Side-chain swaps in a minibinder against RaiA

The target is the ribosome-associated translation inhibitor RaiA from Microvirga.

Target sequence: MPPNSLHSSIVVKGHQIDLGEALPEHVREKLSQAAEKSFGGLKHAAVGFSRDGLTYRCTINAQVGNLKVIIGEAPAGDCYRAFDVALARVVEQVQRRRERLKRNRPGRIAGGSHPAGMDAVSVQ

Starting binder sequence: SAEEQLRAYNEVKKLNIEKAEKIDKMEDDELGMKISKKIMSAAINFDKNPKKILKEVKALRKFVFQ

In silico complex, binder last:
Amino acid sequence: MPPNSLHSSIVVKGHQIDLGEALPEHVREKLSQAAEKSFGGLKHAAVGFSRDGLTYRCTINAQVGNLKVIIGEAPAGDCYRAFDVALARVVEQVQRRRERLKRNRPGRIAGGSHPAGMDAVSVQ
Amino acid sequence: SAEEQLRAYNEVKKLNIEKAEKIDKMEDDELGMKISKKIMSAAINFDKNPKKILKEVKALRKFVFQ
């Protein structure tokens, strides 16, 4: 049972929607699971619910590890589905971002050192 | 007020939607992390400090995500 402050780092708000108690708990639980299973760390998350006519919309802003902000959003016929889809999109974007960063990391695999133009020692 | 909170929330949501591609392309460097903190603060604090958040989101749209 980790004593981390993850629960205090997740803000859940409805805009002109009464979320009740169950939905915010569902959100915190699912984000905590994703943080352990998929993200490897979650600094902050803001989860917002709004309504546009007959459609609910969930927007997630997440700061995962040392990544810049990741945003997932989805419309759906109810808030639970909107959140589930929005969260899946956050997870997918985190995975894509990590893969992109692995390809762009300087000096690890591509040649075993910094690229010649990026070698700060030679510039000095 | 409730009206200011609504306006702030809507502007944060609009920023996220309208500038999604530019936000996705941000680097994870020091500047990208500073901008990320501003976006996260807006999403977290729009109800506590709506006037401040409105000003910050407007600045982000105009000077960062034009």

Every structure and binding effect described here comes from computation, not from measurement.

The first mutant combines p.Asn16Glu and p.Ile17Leu in binder helix 1. Asn16 hydrogen-bonds to target Asn61 and rests against Ile71, while binder Ile17 meets target Glu73. How does the pair fare?

Result: It is expected to be a far weaker binder than the starting design, which stays. No reliable binding arrangement emerges. Disturbing the hydrogen bond may contribute, but neither swap can be blamed alone.

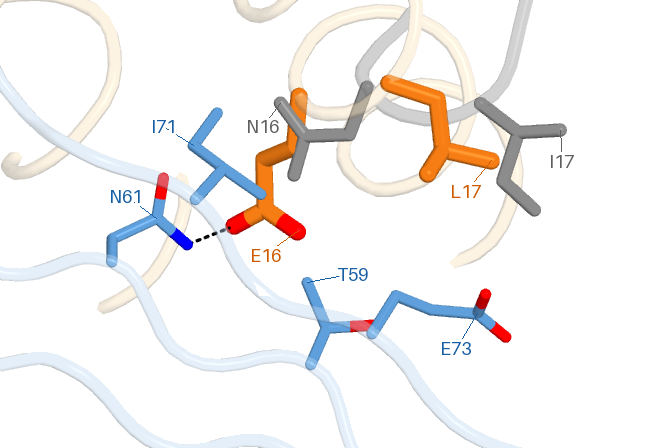
The swaps p.Asn16Glu and p.Ile17Leu, with old side chains in gray, new ones in orange, and target Thr59, Asn61, Ile71 and Glu73 in blue. Only one of the repeated predictions is pictured each time, with dashes for its possible hydrogen bonds; some don't hold up in repeat predictions, and the text doesn't count them.

Binder Ile23, in helix 1, lies against target Ile71 and makes a backbone hydrogen bond to Lys68. What does p.Ile23Asp do?

Result: A weaker binder is expected, and the swap is dropped. Asp23 finds no lasting contact, the binder shifts, and its Tyr9 moves from target His15 and Ser50 to Thr59 and Asn61. A short, charged side chain probably suits nonpolar Ile71 poorly.

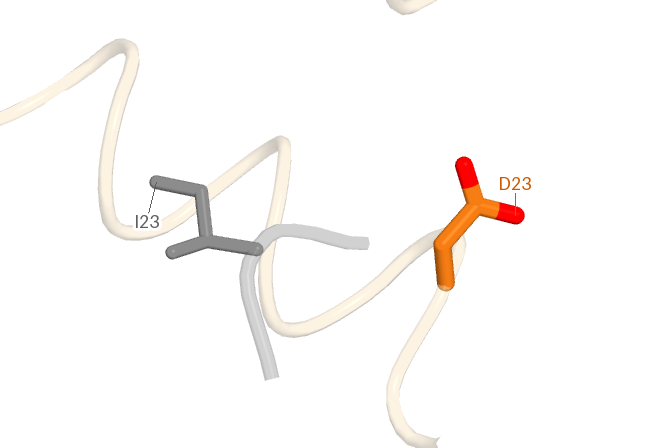
The swap p.Ile23Asp, with the old binder overlaid on the new pose and no target residue near enough to draw.

Glu27, in the loop after binder helix 1, only grazes target Lys68 and Arg97. What follows from p.Glu27Tyr?

Result: This mutant is expected to be a much weaker binder and is set aside. It cannot be placed reliably on the target. The faint original contacts do not explain this, though negative charge may be useful beside those basic residues.

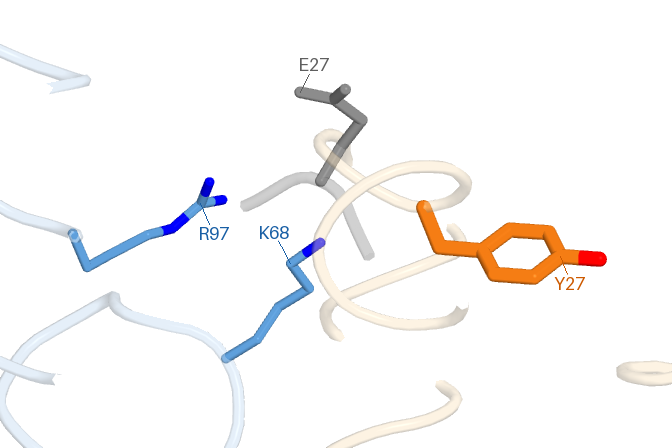
The swap p.Glu27Tyr, with target Lys68 and Arg97.

In binder helix 2, Ala43 sits against target Asn61. How does p.Ala43Gly compare?

Result: The starting design stays, as the mutant is expected to be a far weaker binder. Gly43 only brushes target Ala46 and Asn61, and contacts with Asn66, Leu67 and Arg97 are lost elsewhere. Alanine's methyl group likely both fills space and steadies the helix.

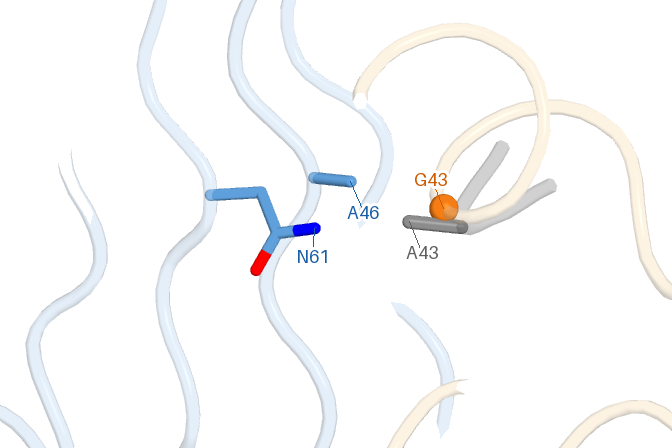
The swap p.Ala43Gly, with target Ala46 and Asn61.

What happens with p.Asn16Leu and p.Arg61His together? Binder Asn16 contacts target Asn61 and Ile71, whereas binder Arg61, in helix 3, has no regular partner on the target.

Result: The mutant is expected to be a stronger binder and becomes the best design so far. Leu16 only skims target Asn61 and Ile71, and His61 makes no lasting contact. Binder Lys13 now meets target Thr59 and forms a salt bridge with Glu73, though near the like-charged Arg57. This may outweigh contacts lost elsewhere, but neither swap earns separate credit.

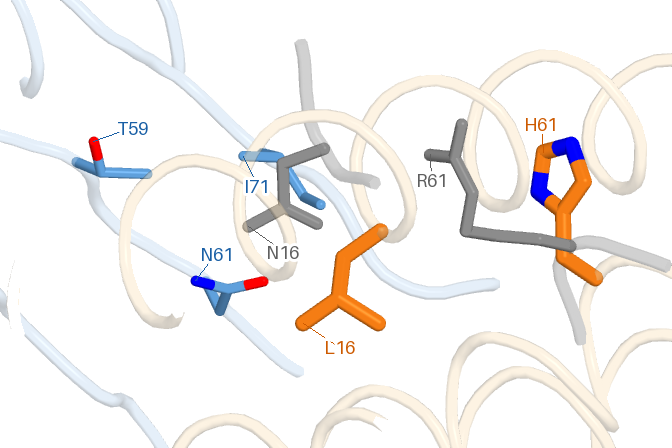
The swaps p.Asn16Leu and p.Arg61His, with target Thr59, Asn61 and Ile71.

In binder helix 2, Gly32 lightly touches target Lys68, and Asp47 does the same at target Lys13 and His15. What comes of p.Gly32Asn with p.Asp47Ser?

Result: A far weaker binder than the best design so far is expected, so both are discarded. No dependable complex is modelled. Crowding at position 32 or lost charge at 47 could be responsible.

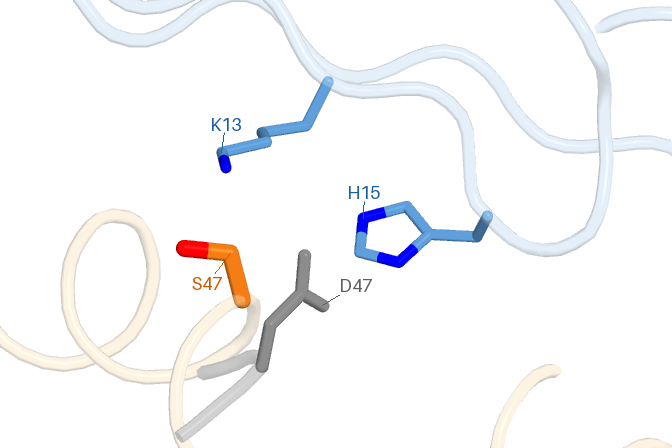
The swap p.Asp47Ser, with target Lys13 and His15.

Binder Tyr9, in helix 1, leans on target His15 and Ser50. What is the effect of p.Tyr9Phe, which removes its hydroxyl?

Result: The mutant is expected to be a much weaker binder, and tyrosine stays. Phe9 holds no steady contact, the binder shifts, and its Lys13 loses the salt bridge to target Glu73. A polar tip at position 9 may help seat helix 1 on this polar patch.

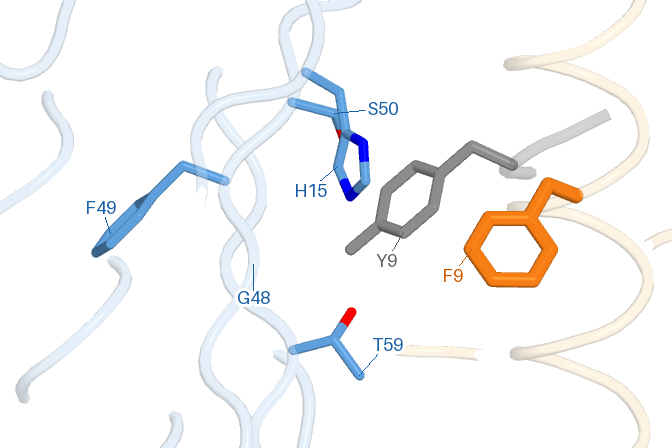
The swap p.Tyr9Phe, with target His15, Gly48, Phe49, Ser50 and Thr59.

Ser41, in binder helix 2, has no consistent target contact. What does p.Ser41Ala bring?

Result: Binding is expected to be about the same, and the swap is not kept. Ala41 also stays clear of the target, which probably explains the indifference.

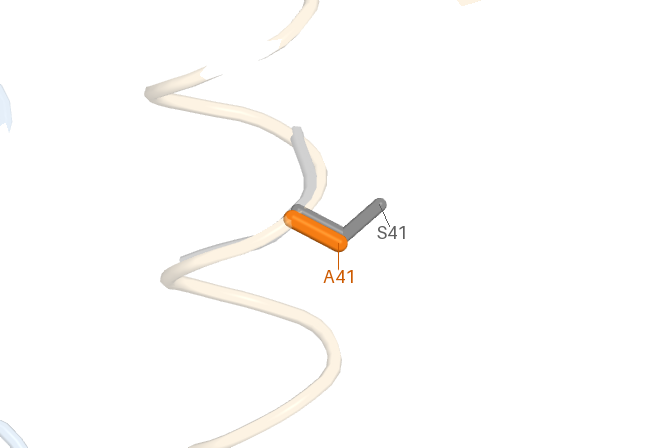
The swap p.Ser41Ala, with no target residue near enough to draw.

Binder Lys13, in helix 1, touches target Thr59 and pairs with Glu73, close to positively charged Arg57. How does p.Lys13Arg fare?

Result: Expected to be a stronger binder, this mutant takes over as the best design so far. Arg13 keeps those contacts and also lies against target Arg57, while binder Ile17 regains target Glu73. Arginine's broad, flat end plausibly adds enough packing to offset the like charges.

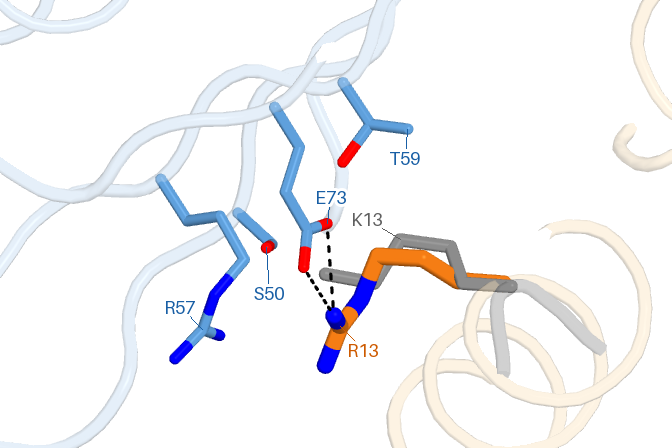
The swap p.Lys13Arg, with target Ser50, Arg57, Thr59 and Glu73.

Binder Leu16 skims target Asn61 and Ile71, and the binder's loop residue Glu27 now has no steady partner. What about p.Leu16Asn, a reversion, with p.Glu27Asp?

Result: A stronger binder is expected, and both swaps are carried forward. Asn16 only grazes target Ile71, and Asp27 makes no lasting contact, so the contacts do not explain the gain. Position 16 has now changed in both directions within favorable pairs, leaving its own role unclear.

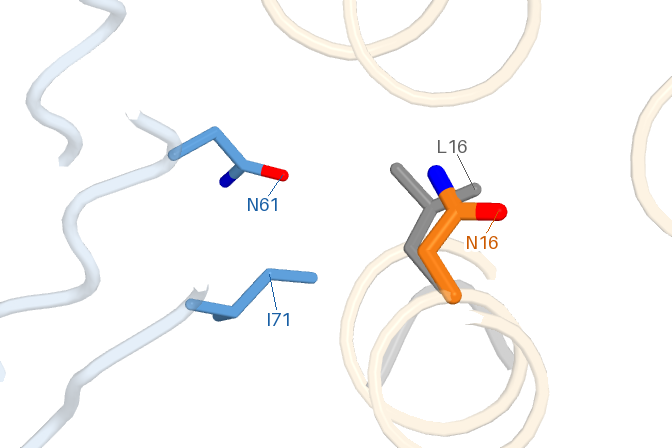
The swap p.Leu16Asn, with target Asn61 and Ile71.

Leu6, early in binder helix 1, makes glancing contact with target His15, Gln16 and Ser50. Does p.Leu6Arg alter the prediction?

Result: The mutant is expected to be a comparable binder and is not adopted. Arg6 merely brushes target Gln16, suggesting a peripheral position.

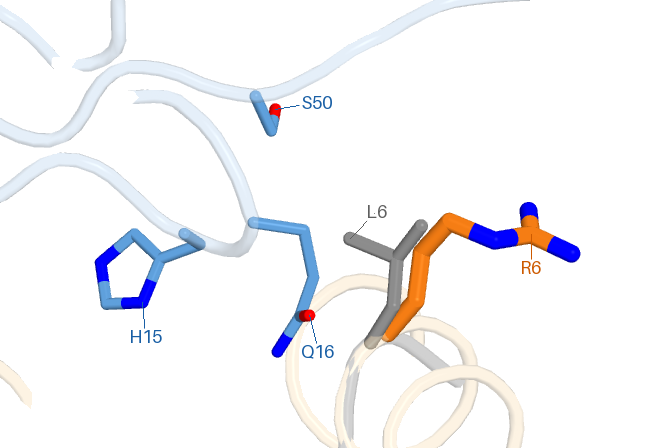
The swap p.Leu6Arg, with target His15, Gln16 and Ser50.

In binder helix 2, Asp29 forms a salt bridge with target Lys68, and Met33 rests on that same lysine. What do p.Asp29Glu and p.Met33Gln do together?

Result: Little change in binding is expected, and neither is kept. Both new residues preserve those contacts. Gln33 adds a hydrogen bond to the backbone of target Asn66, perhaps offset by binder Met26 losing its backbone bond to target Lys68.

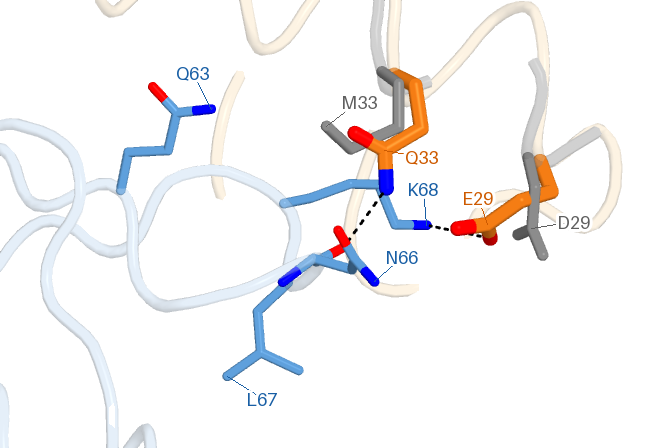
The swaps p.Asp29Glu and p.Met33Gln, with target Gln63, Asn66, Leu67 and Lys68.

In binder helix 1, Ile17 lies against target Ile71 and Glu73, while Asp24 forms salt bridges with target Arg97 and Arg100. How does p.Ile17His with p.Asp24Phe turn out?

Result: This pair is expected to give a far weaker binder and is rejected. Its placement on the target is uncertain. Phenylalanine cannot form salt bridges, a plausible cause, but the more polar histidine beside target Ile71 may also cost something.

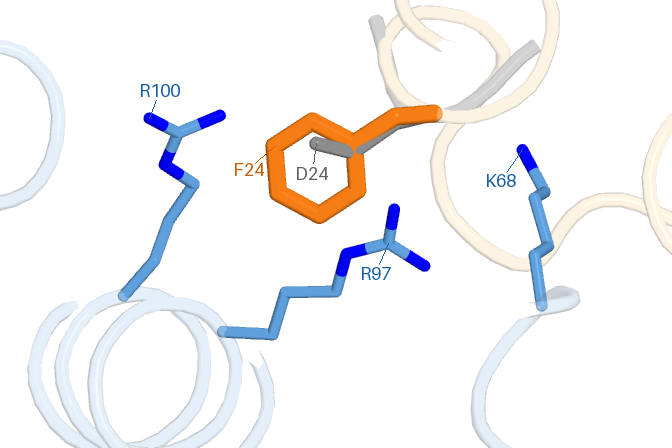
The swap p.Asp24Phe, with target Lys68, Arg97 and Arg100.

Gln5, in binder helix 1, just reaches target Gln16. Met40, in helix 2, spreads across target His44, Ala45, Asn61, Ala62, Gln63 and Val69. What follows from p.Gln5Thr with p.Met40Ile?

Result: An about equally strong binder is expected, so the best design so far stands. Thr5 still brushes target Gln16, and Ile40 keeps the patch apart from Ala45 and Val69. A shorter hydrophobic side chain apparently suffices in this pairing.

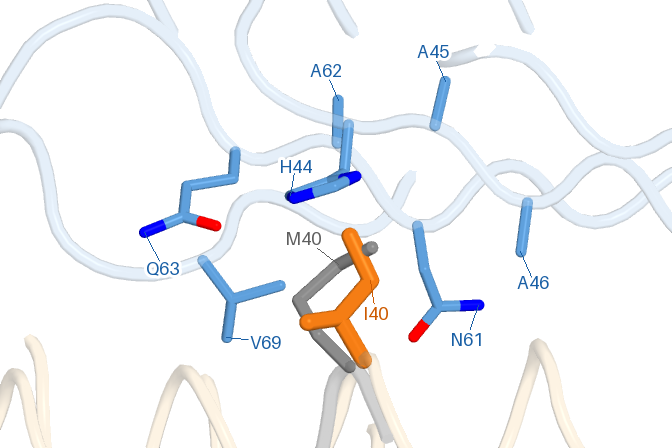
The swap p.Met40Ile, with target residues including His44, Asn61, Ala62 and Gln63.

Binder Ile23 now rests on target Lys68 and makes a backbone hydrogen bond to it. Ser36, in binder helix 2, touches target Lys68 and Val69, hydrogen-bonding to the latter's backbone. What do p.Ile23Tyr and p.Ser36Gln produce?

Result: The mutant is expected to be a weaker binder and is dropped. Gln36 retains serine's contacts, but Tyr23 keeps only the backbone bond, and binder Asp29 loses its salt bridge to target Lys68. Extra bulk from either swap may disturb the fit around that lysine.

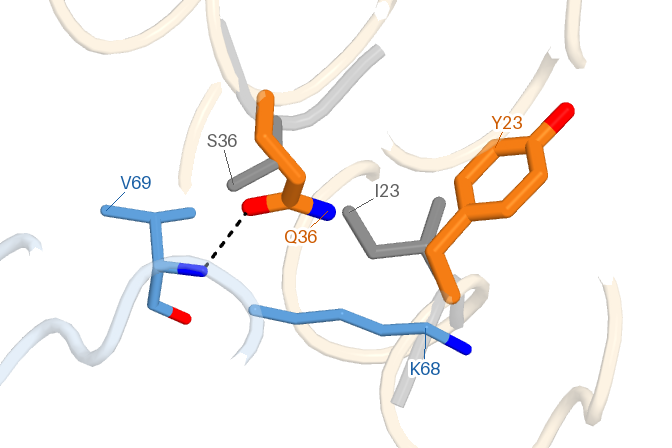
The swaps p.Ile23Tyr and p.Ser36Gln, with target Lys68 and Val69.

Binder Tyr9 leans on target His15 and Ser50, while Ile44, in binder helix 2, grazes target Val11, His44 and Ala46. How does p.Tyr9Gln with p.Ile44Lys compare?

Result: Expected binding is roughly unchanged, and neither swap is retained. Gln9 still meets target His15, while Lys44 lies along target Val11 and hydrogen-bonds to His44. Glutamine may supply the polar tip that phenylalanine lacks, or the lysine may compensate for a loss.

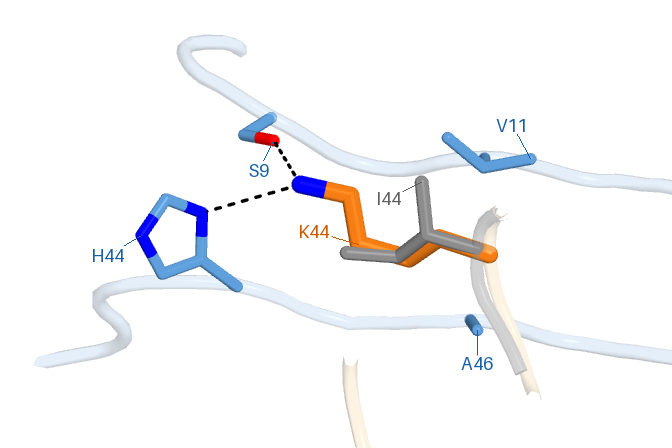
The swap p.Ile44Lys, with target Ser9, Val11, His44 and Ala46.

Met33, in binder helix 2, rests on target Lys68. What does p.Met33Trp do?

Result: This mutant is expected to be a similar binder, and methionine stays. Trp33 covers target Asn66, Leu67 and Lys68, but binder Ser36 and Met40 lose some packing, notably against target Val69. The gains and losses may cancel.

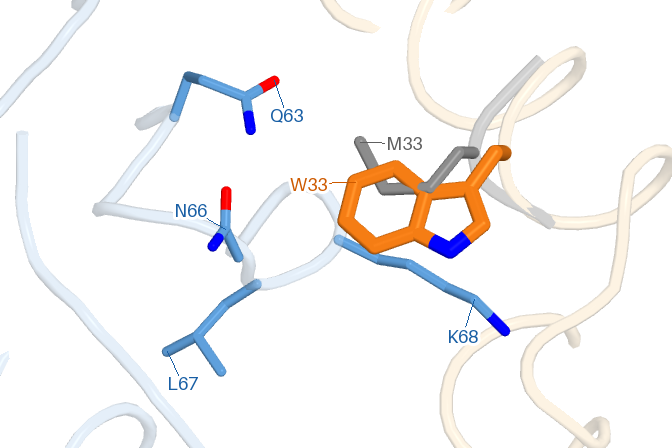
The swap p.Met33Trp, with target Gln63, Asn66, Leu67 and Lys68.

The best design overall carries p.Lys13Arg, p.Glu27Asp and p.Arg61His, with Asn16 restored. It is expected to be a far stronger binder than the start, and its interface is modelled with confidence.

Final binder sequence: SAEEQLRAYNEVRKLNIEKAEKIDKMDDDELGMKISKKIMSAAINFDKNPKKILKEVKALHKFVFQ

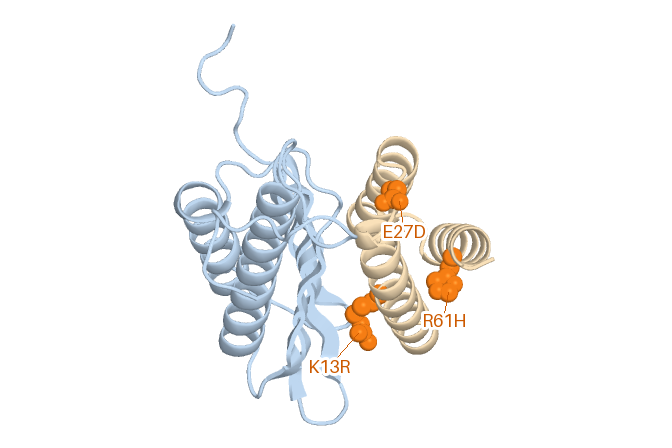
The final complex, with the target pale blue, the binder pale orange, and side chains that differ from the start as orange spheres.

Along the target's strands, the predictions favor binder Arg13 against target Arg57, Thr59 and Glu73, the only gain traced to a single swap. They also favor a polar-tipped binder Tyr9 at target His15 and Ser50, and nonpolar binder Ile17 and Ala20 over target Ile71. In helix 2, the favored design sets hydrophobic Ile39 and Met40 around target Val69, Ala43 against target Asn61, and acidic Asp47 beside target Lys13.

At the target's basic patch, the predictions favor keeping acidic partners: binder Asp24 for target Arg97 and Arg100, and an acid at binder position 29 for target Lys68. Binder Ile23, Met26, Met33 and Ser36 surround that lysine. The predictions argue against Phe9, Asp23, Tyr27 and Gly43 in the binder and, less certainly because the swaps come in pairs, against removing the acids at 24 and 47 or enlarging 23 and 36 together.